Q: The target is a Sel1 repeat protein from Jonquetella: MYELGIGVPKDRTKAAELCVKSAEGNDSDAQIHLSVMYYSGDGVPQDMTRTYYWACRALLAGNKKADNLKKRAEERLEAETVGVLASQAQEDHRLAQAQTR

The starting binder is a nanobody, numbered sequentially: QVQLVESGGGLVQPGGSLRLSCAASGFDFWAFTMSWVRQAPGEGFEWVSSITAFGTTYDGDSAKGRFTTSRDDAKNTLYLQMSNLQPEDTGVYYCATVRVGGDTMTFDSWGQGTQVTVSS

The predicted pose of the binder on its target:
């Protein structure tokens, strides 16, 4: 609505990159962090696909706070897409878990 | 509809303290980075501080060491605790939602502001 170019906190995009590595390794706090960033478009372009995926990963890793994010993203996605993302998140969670044990 | 309502401003002597509040409604406050922005009479807007959805704060030069930004997601409320106030801190303080894209901050929604006046 109102855009104002003011001095910018640096490295917000770099922070997202570092968070991805932790999230891929099943750090549930990193996973919910990414989901929120994609939901609000903070540091990255808004993306409901990635919001849903990382919310699913966070829930599988035990972070129940991600339930609201999952539901919000699901409301904006097609049912077929939701199914694909949920299956991918489940597979990736299992793979990351196997690598730690 | 996004609504942001600032309060807590007033007249205070130099060296004094104030706590500003911003009541938010109409959006998922818990998921958004929030900012305080101020405007002195006849001046442009100055970014004061921001706080992410996870509680991480970023302070502008005017805020460092004197102001503390916090949020209470259960109450949909943003706070600014100001201390050691000086006459140059006089202005209207606004609460805003913010998006960061590349090297700019975009302030999407704004409150009406609350007046802070620091005078002997």
């Amino acid at each position: 609505m109102y855009e104002l170019g003011i001095g910018v906190p640096k490295d917000r995009t770099k922070a997202a990159e570092l968070c991805v590595k932790s999230a891929e390794g099943n750090d549930s706090d990193a996973q919910i962090h990414l989901s929120v960033m994609y939901y609000s478009g903070d540091g990255v372009p808004q993306d409901m696909t990635r919001t849903y995926y990382w919310a699913c990963r966070a829930l599988l890793a035990g972070n129940k706070k991600a339930d609201n994010l999952k539901k919000r993203a699901e409301e904006r996605l097609e049912a077929e897409t939701v199914g694909v993302l949920a299956s991918q998140a489940q597979e990736d969670h299992r793979l990351a878990q196997a690598q730690t044990r | 509809q996004v609504q942001l309502v600032e309060s807590g401003g007033g007249l205070v002597q130099p060296g004094g303290s104030l706590r500003l509040s911003c009541a938010a409604s109409g959006f998922d406050f818990w998921a958004f980075t929030m900012s305080w922005v101020r405007q002195a009479p006849g001046e442009g807007f100055e970014w004061v501080s921001s706080i992410t959805a996870f509680g991480t704060t970023y302070d502008g030069d005017s805020a460092k060491g004197r102001f503390t930004t916090s949020r209470d997601d259960a109450k949909n409320t943003l706070y600014l605790q100001m201390s050691n106030l000086q006459p140059e801190d006089t202005g209207v303080y606004y609460c805003a939602t913010v998006r960061v894209g590349g090297d700019t901050m975009t302030f999407d929604s704004w409150g009406q502001g609350t007046q802070v006046t620091v005078s002997s």

A: The structures and binding effects discussed here all come from computer prediction, not from laboratory measurement.

Q: The first step is Tyr58→Asp in the binder's CDR2, where the tyrosine rests against the target's Pro9 and Arg12. What happens?

A: The predicted effect is negative, and the starting design remains the current lead. No reliable pose emerges. Aspartate could in principle pair with arginine, but it probably cannot replace the ring's reach and packing surface.

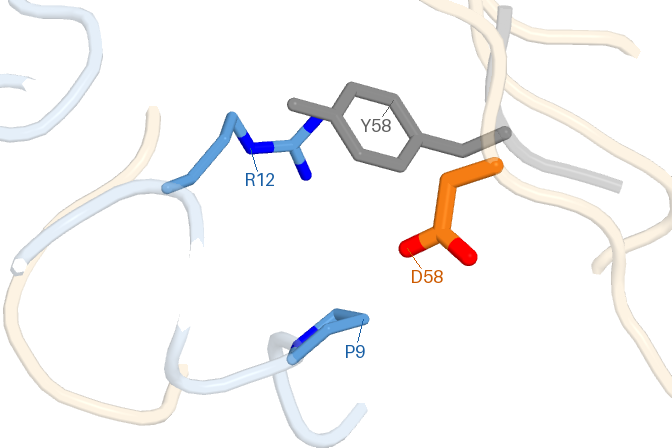
Tyr58→Asp near target Pro9 and Arg12, with the old side chain gray, the new one orange and target residues blue. Only one of the repeated predictions is pictured each time, with dashes for its possible hydrogen bonds; the text follows the consensus of the predictions, so the two can differ.

Q: What about Asp103→Leu in CDR3? The aspartate only grazes the target's Val8.

A: This has a negative predicted effect and is dropped. The binder's placement becomes uncertain, so the contacts offer no explanation. A hydrophobic neighbor evidently does not guarantee that leucine fits.

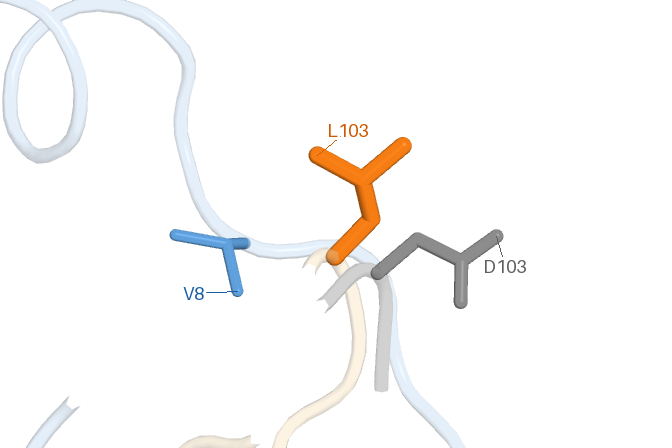
Asp103→Leu beside target Val8.

Q: Phe54 in CDR2 lies against the target's helical residues His33 and Val36. How does Phe54→Ile fare?

A: The predicted effect is negative, so phenylalanine stays. There is no dependable pose, but a branched side chain may cover this patch less well than a flat ring.

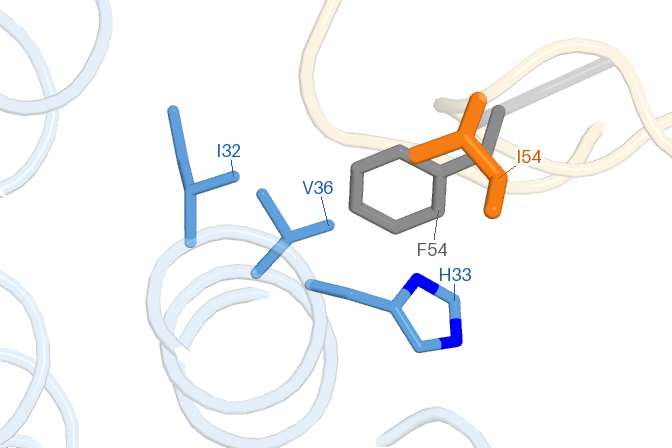
Phe54→Ile with target Ile32, His33 and Val36.

Q: Next come Thr33→Val in CDR1, with Val100→Thr and Asp103→Gly in CDR3. On the target, Thr33 hydrogen-bonds to Asp42, Val100 touches Val8 and Arg12 and bonds backbone to backbone with Gly43, and Asp103 skims Val8.

A: Together they have a large positive predicted effect, and this design becomes the current lead. Val33 now packs against Asp42. Thr100 keeps touching Val8 and hydrogen-bonds to the backbones of Gly41 and Gly43, while Gly103 forms a backbone bond with Val8.

Elsewhere, the binder's Gly101 bonds to the target's Gly41, Tyr58 bonds to Arg12 and Arg99 meets Gln46, although Phe107 leaves Ile6. CDR3 seems to fit the target's backbone better, but no single mutation can take the credit.

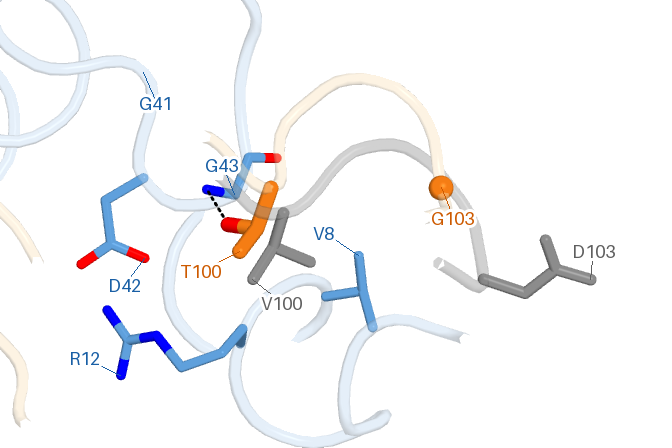
Val100→Thr and Asp103→Gly with target Val8, Arg12 and Gly41 to Gly43.

Q: What of Phe54→His, Arg99→Pro and Gly103→Val together? The old residues contact the target's His33 and Val36, its Gln46, and its Val8 backbone, respectively.

A: The predicted effect is strongly negative, and the lead is unchanged. No trustworthy pose results. Proline and valine could restrict the shape of CDR3, and histidine is more polar than phenylalanine, but their contributions cannot be separated.

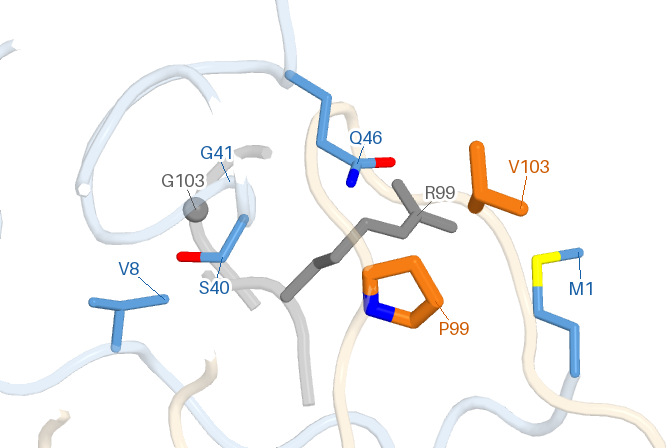
Arg99→Pro and Gly103→Val overlaid on the earlier pose, near target Val8 and Gln46.

Q: Another step combines Asp28→Phe, Gly103→Arg and Thr106→Arg. Asp28, in CDR1, forms a salt bridge with the target's Arg72 and a hydrogen bond with its Tyr39. Gly103 bonds to Val8, and Thr106 touches the target's Met1 and Glu3.

A: With a large negative predicted effect, the combination is discarded. The complex has no reliable arrangement. Losing the salt bridge and crowding CDR3 are both plausible causes.

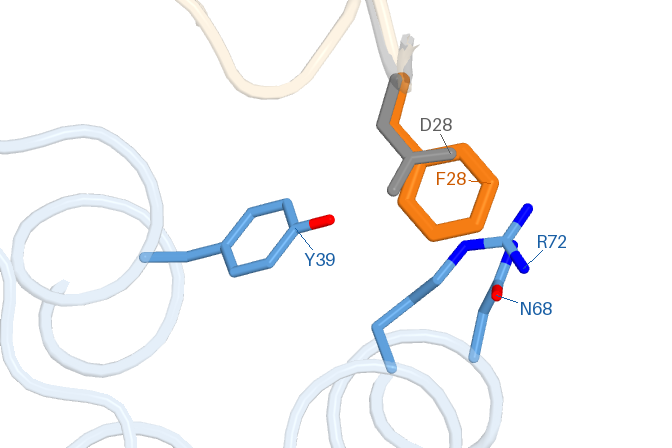
Asp28→Phe overlaid on the earlier pose, with target Tyr39, Asn68 and Arg72.

Q: How about Ala31→Ser, Phe32→Leu and Val98→Glu? Ala31 and Phe32 in CDR1 both touch the target's Tyr39. Its Ser40 has a backbone-mediated hydrogen bond with Ala31, packing from Phe32 and a faint contact with Val98.

A: The predicted effect is strongly negative, so none is kept. Glu98 gains a salt bridge with the target's Arg12, and Leu32 retains the old neighbors. However, Ser31 loses the Ser40 bond, the binder's Asp28 lets go of Tyr39, and its Thr52 leaves Arg12. The new charge pair apparently cannot offset the other changes.

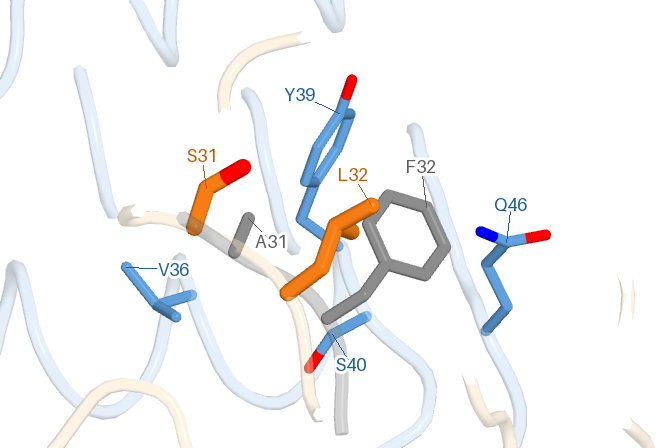
Ala31→Ser and Phe32→Leu near target Tyr39 and Ser40.

Q: Trp30 in CDR1 leans on the target's Leu69. What does Trp30→Ile do?

A: Its predicted effect is large and negative, and tryptophan stays. The pose is uncertain. The big ring may fill space or support CDR1 in a way isoleucine cannot.

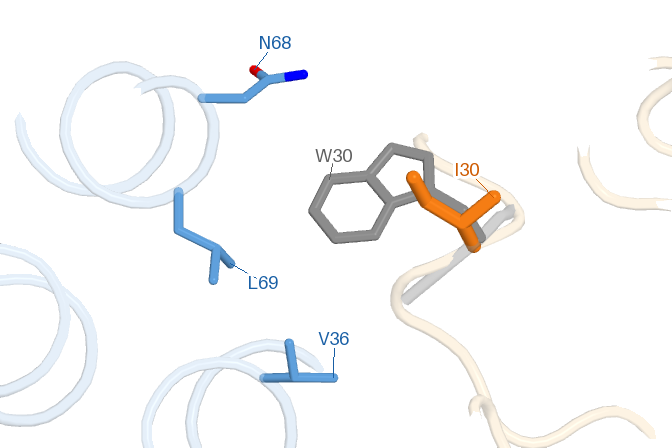
Trp30→Ile overlaid on the earlier pose, with target Val36, Asn68 and Leu69.

Q: Consider Asp28→Val, Phe32→Tyr and Thr100→Asn. On the target, Asp28 holds Arg72 and Tyr39, Phe32 touches Tyr39 and Ser40, and Thr100 meets Val8 and bonds to Gly41 and Gly43.

A: The lead stands, because the predicted effect is strongly negative. No dependable pose shows which mutation is responsible, though the salt bridge is necessarily gone.

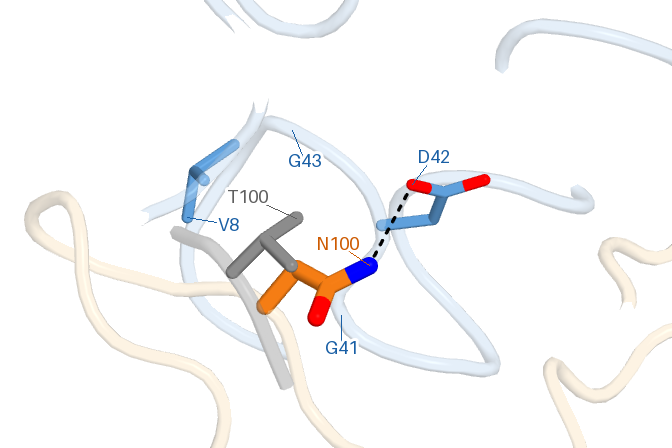
Thr100→Asn with target Val8 and Gly41 to Gly43.

Q: And Arg99→Phe alone, where the arginine lies against the target's Gln46?

A: The predicted effect is essentially neutral, and arginine is retained. Phenylalanine touches Gln46 and also Ser40, while the binder's Asp108 loses a backbone bond to the target's Met1. Positive charge seems unnecessary here.

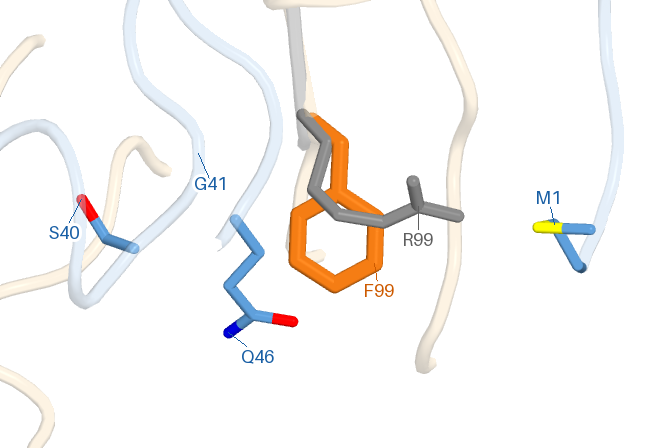
Arg99→Phe near target Ser40 and Gln46.

Q: What about Ala31→Tyr? The alanine contacts the target's Tyr39 and hydrogen-bonds to Ser40 through backbone.

A: Here the predicted effect is positive, making this the current lead. Tyrosine keeps both interactions, reaches the target's Val36 and Leu69, and hydrogen-bonds to Asn68. The binder's Asp28 gives up Tyr39, and Trp30 gives up Leu69. A ring with a polar tip likely suits this partly hydrophobic surface between helices well enough to outweigh those losses.

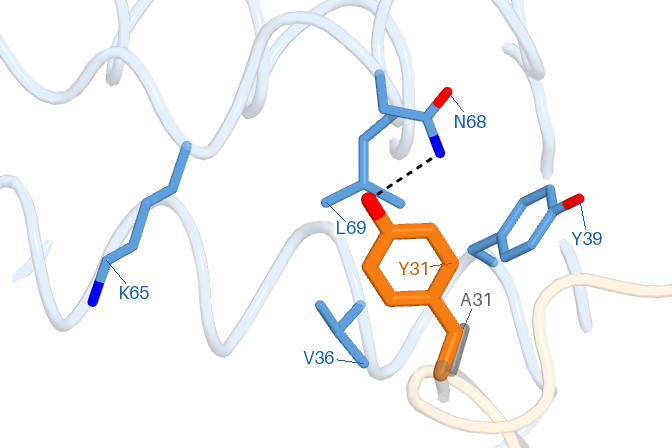
Ala31→Tyr with target Val36, Tyr39, Asn68 and Leu69.

Q: How does Phe54→Gln do, replacing the ring that sits on the target's His33 and Val36?

A: The predicted effect is sharply negative, and the mutation is rejected. The binder has no convincing placement. Like the isoleucine result, this suggests that the patch prefers a broad nonpolar ring.

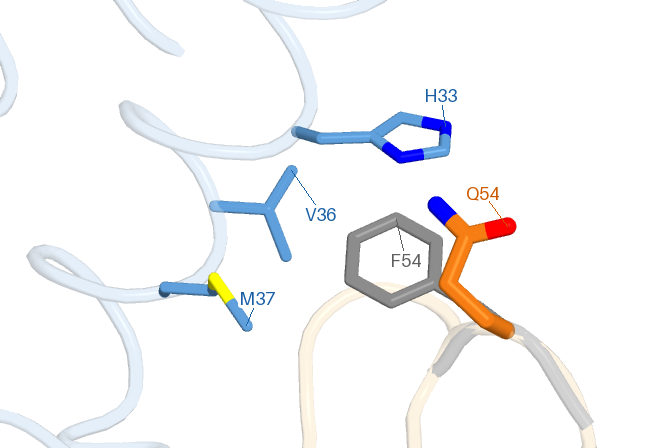
Phe54→Gln overlaid on the earlier pose, with target His33, Val36 and Met37.

Q: Thr104 in CDR3 hydrogen-bonds to the target's Glu3 and touches Gly5 and Ile6. What follows from Thr104→Gly?

A: A positive predicted effect makes this design the current lead. Glycine itself only brushes the target's Pro9, but contacts shift around it. The binder's framework Trp47 trades Ile6 for Val8, Tyr58 trades Pro9 for Val8, Phe54 gains Met37, and Phe45 leaves Leu4. Removing the side chain may let the binder settle better overall, even at the cost of a hydrogen bond.

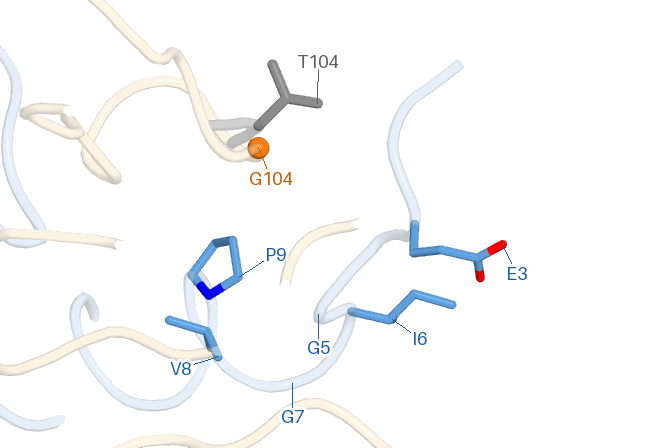
Thr104→Gly with target Glu3, Gly5, Ile6 and Pro9.

Q: Take Asp28→Gly, Phe54→Leu and Tyr58→Gly. On the target, Asp28 pairs with Arg72, Phe54 covers His33, Val36 and Met37, and Tyr58 contacts Val8, Asp11 and Arg12, hydrogen-bonding to the arginine.

A: The predicted effect is heavily negative, leaving the lead as it is. No reliable pose remains, probably because the salt bridge and aromatic packing are removed together.

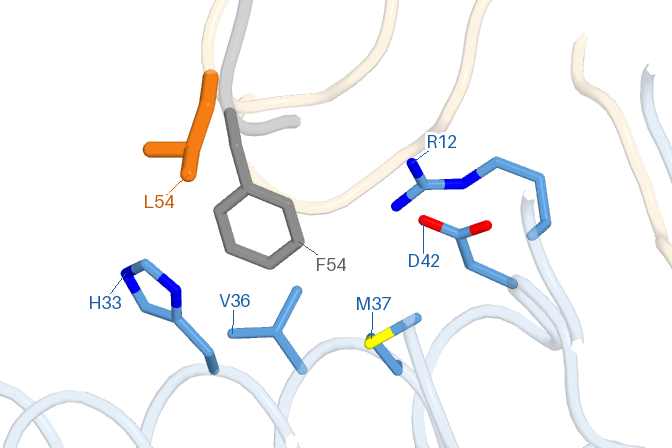
Phe54→Leu overlaid on the earlier pose, near target His33, Val36 and Met37.

Q: Gly101 in CDR3 bonds backbone to backbone with the target's Gly41. What does Gly101→Ala bring?

A: Its predicted effect is about neutral, so glycine stays. Alanine loses that bond but touches the target's Val44 and Pro45, which may be an even exchange.

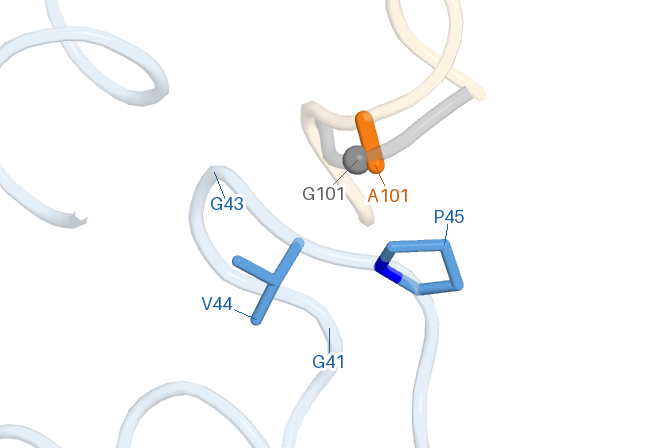
Gly101→Ala with target Gly41, Gly43, Val44 and Pro45.

Q: What about Tyr31→Leu? The tyrosine spans the target's Val36, Tyr39 and Leu69, and bonds to Ser40 and Asn68.

A: For this mutation the predicted effect is strongly negative, and tyrosine is kept. The pose is unresolved. Leucine lacks the flat ring and hydroxyl, but alanine lacks them too and is tolerated in earlier leads, so the branched shape may also fit poorly.

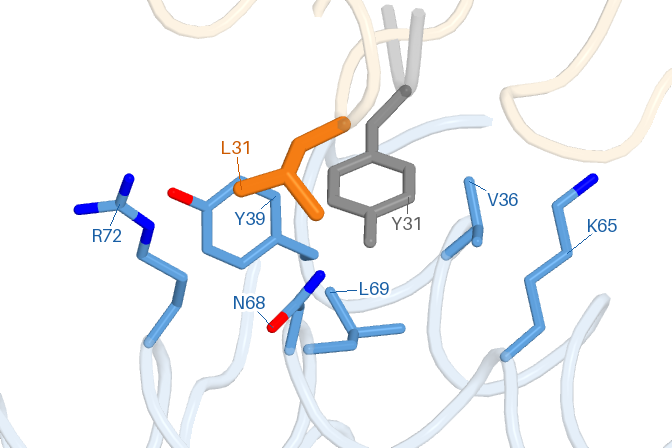
Tyr31→Leu near target Val36, Tyr39, Asn68 and Leu69.

Q: Val33 sits against the target's Asp42. How does Val33→His fare?

A: It is discarded, with a large negative predicted effect and no credible pose. Threonine and valine both fit here, so histidine may simply be too bulky.

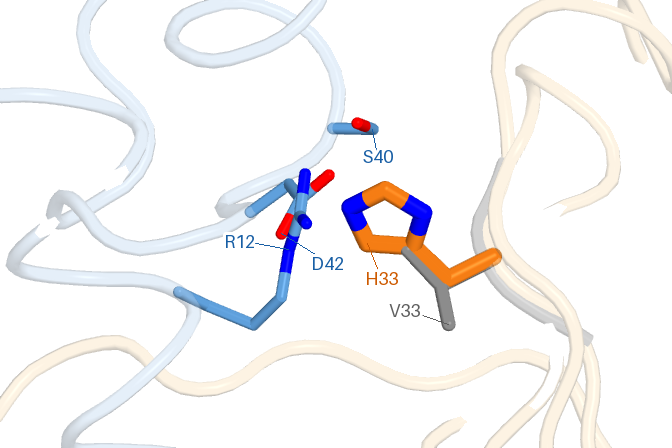
Val33→His overlaid on the earlier pose, with target Arg12, Ser40 and Asp42.

Q: And Asp28→Gln, at the salt bridge to the target's Arg72?

A: The predicted effect is strongly negative, so aspartate stays. No pose is dependable. Glutamine is longer and uncharged, which suggests that polarity alone cannot replace the charge pair.

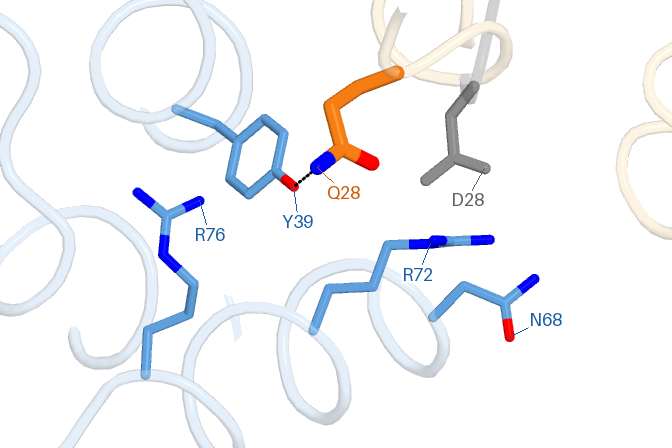
Asp28→Gln with target Tyr39, Asn68, Arg72 and Arg76.

Q: Which design comes out best overall?

A: The one carrying Ala31→Tyr, Thr33→Val, Val100→Thr, Asp103→Gly and Thr104→Gly. Its predicted binding is far better than the start's, and its interface is modelled with confidence.

Its sequence is: QVQLVESGGGLVQPGGSLRLSCAASGFDFWYFVMSWVRQAPGEGFEWVSSITAFGTTYDGDSAKGRFTTSRDDAKNTLYLQMSNLQPEDTGVYYCATVRTGGGGMTFDSWGQGTQVTVSS

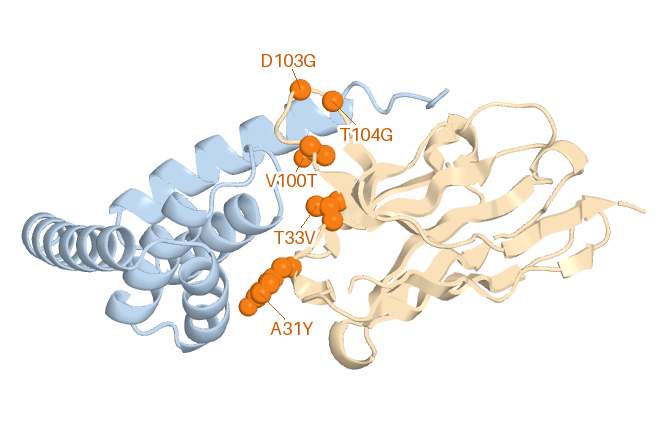
The final complex, with the target pale blue, the binder pale orange and side chains that differ from the start as orange spheres.

Q: What does this target want from a binder?

A: The predictions favor aromatic rings against its helices: Tyr31 at the target's Val36, Tyr39, Asn68 and Leu69, Phe54 at His33, Val36 and Met37, and Tyr58 at Val8, Asp11 and Arg12. They also favor the binder's Asp28 opposite Arg72 and a compact residue at 33 beside Asp42.

In CDR3, the preferred design uses Thr100 and Gly101 to hydrogen-bond to the backbone of the target's Gly41 to Gly43 loop, with glycines at 103 and 104, although only Gly104's benefit is isolated. Position 99 tolerates phenylalanine, and 101 tolerates alanine.

The predictions argue against replacing the aromatic residues at 30, 31, 54 and 58 with nonaromatic ones, removing the charge at 28, or putting bulky side chains at 33 and 103.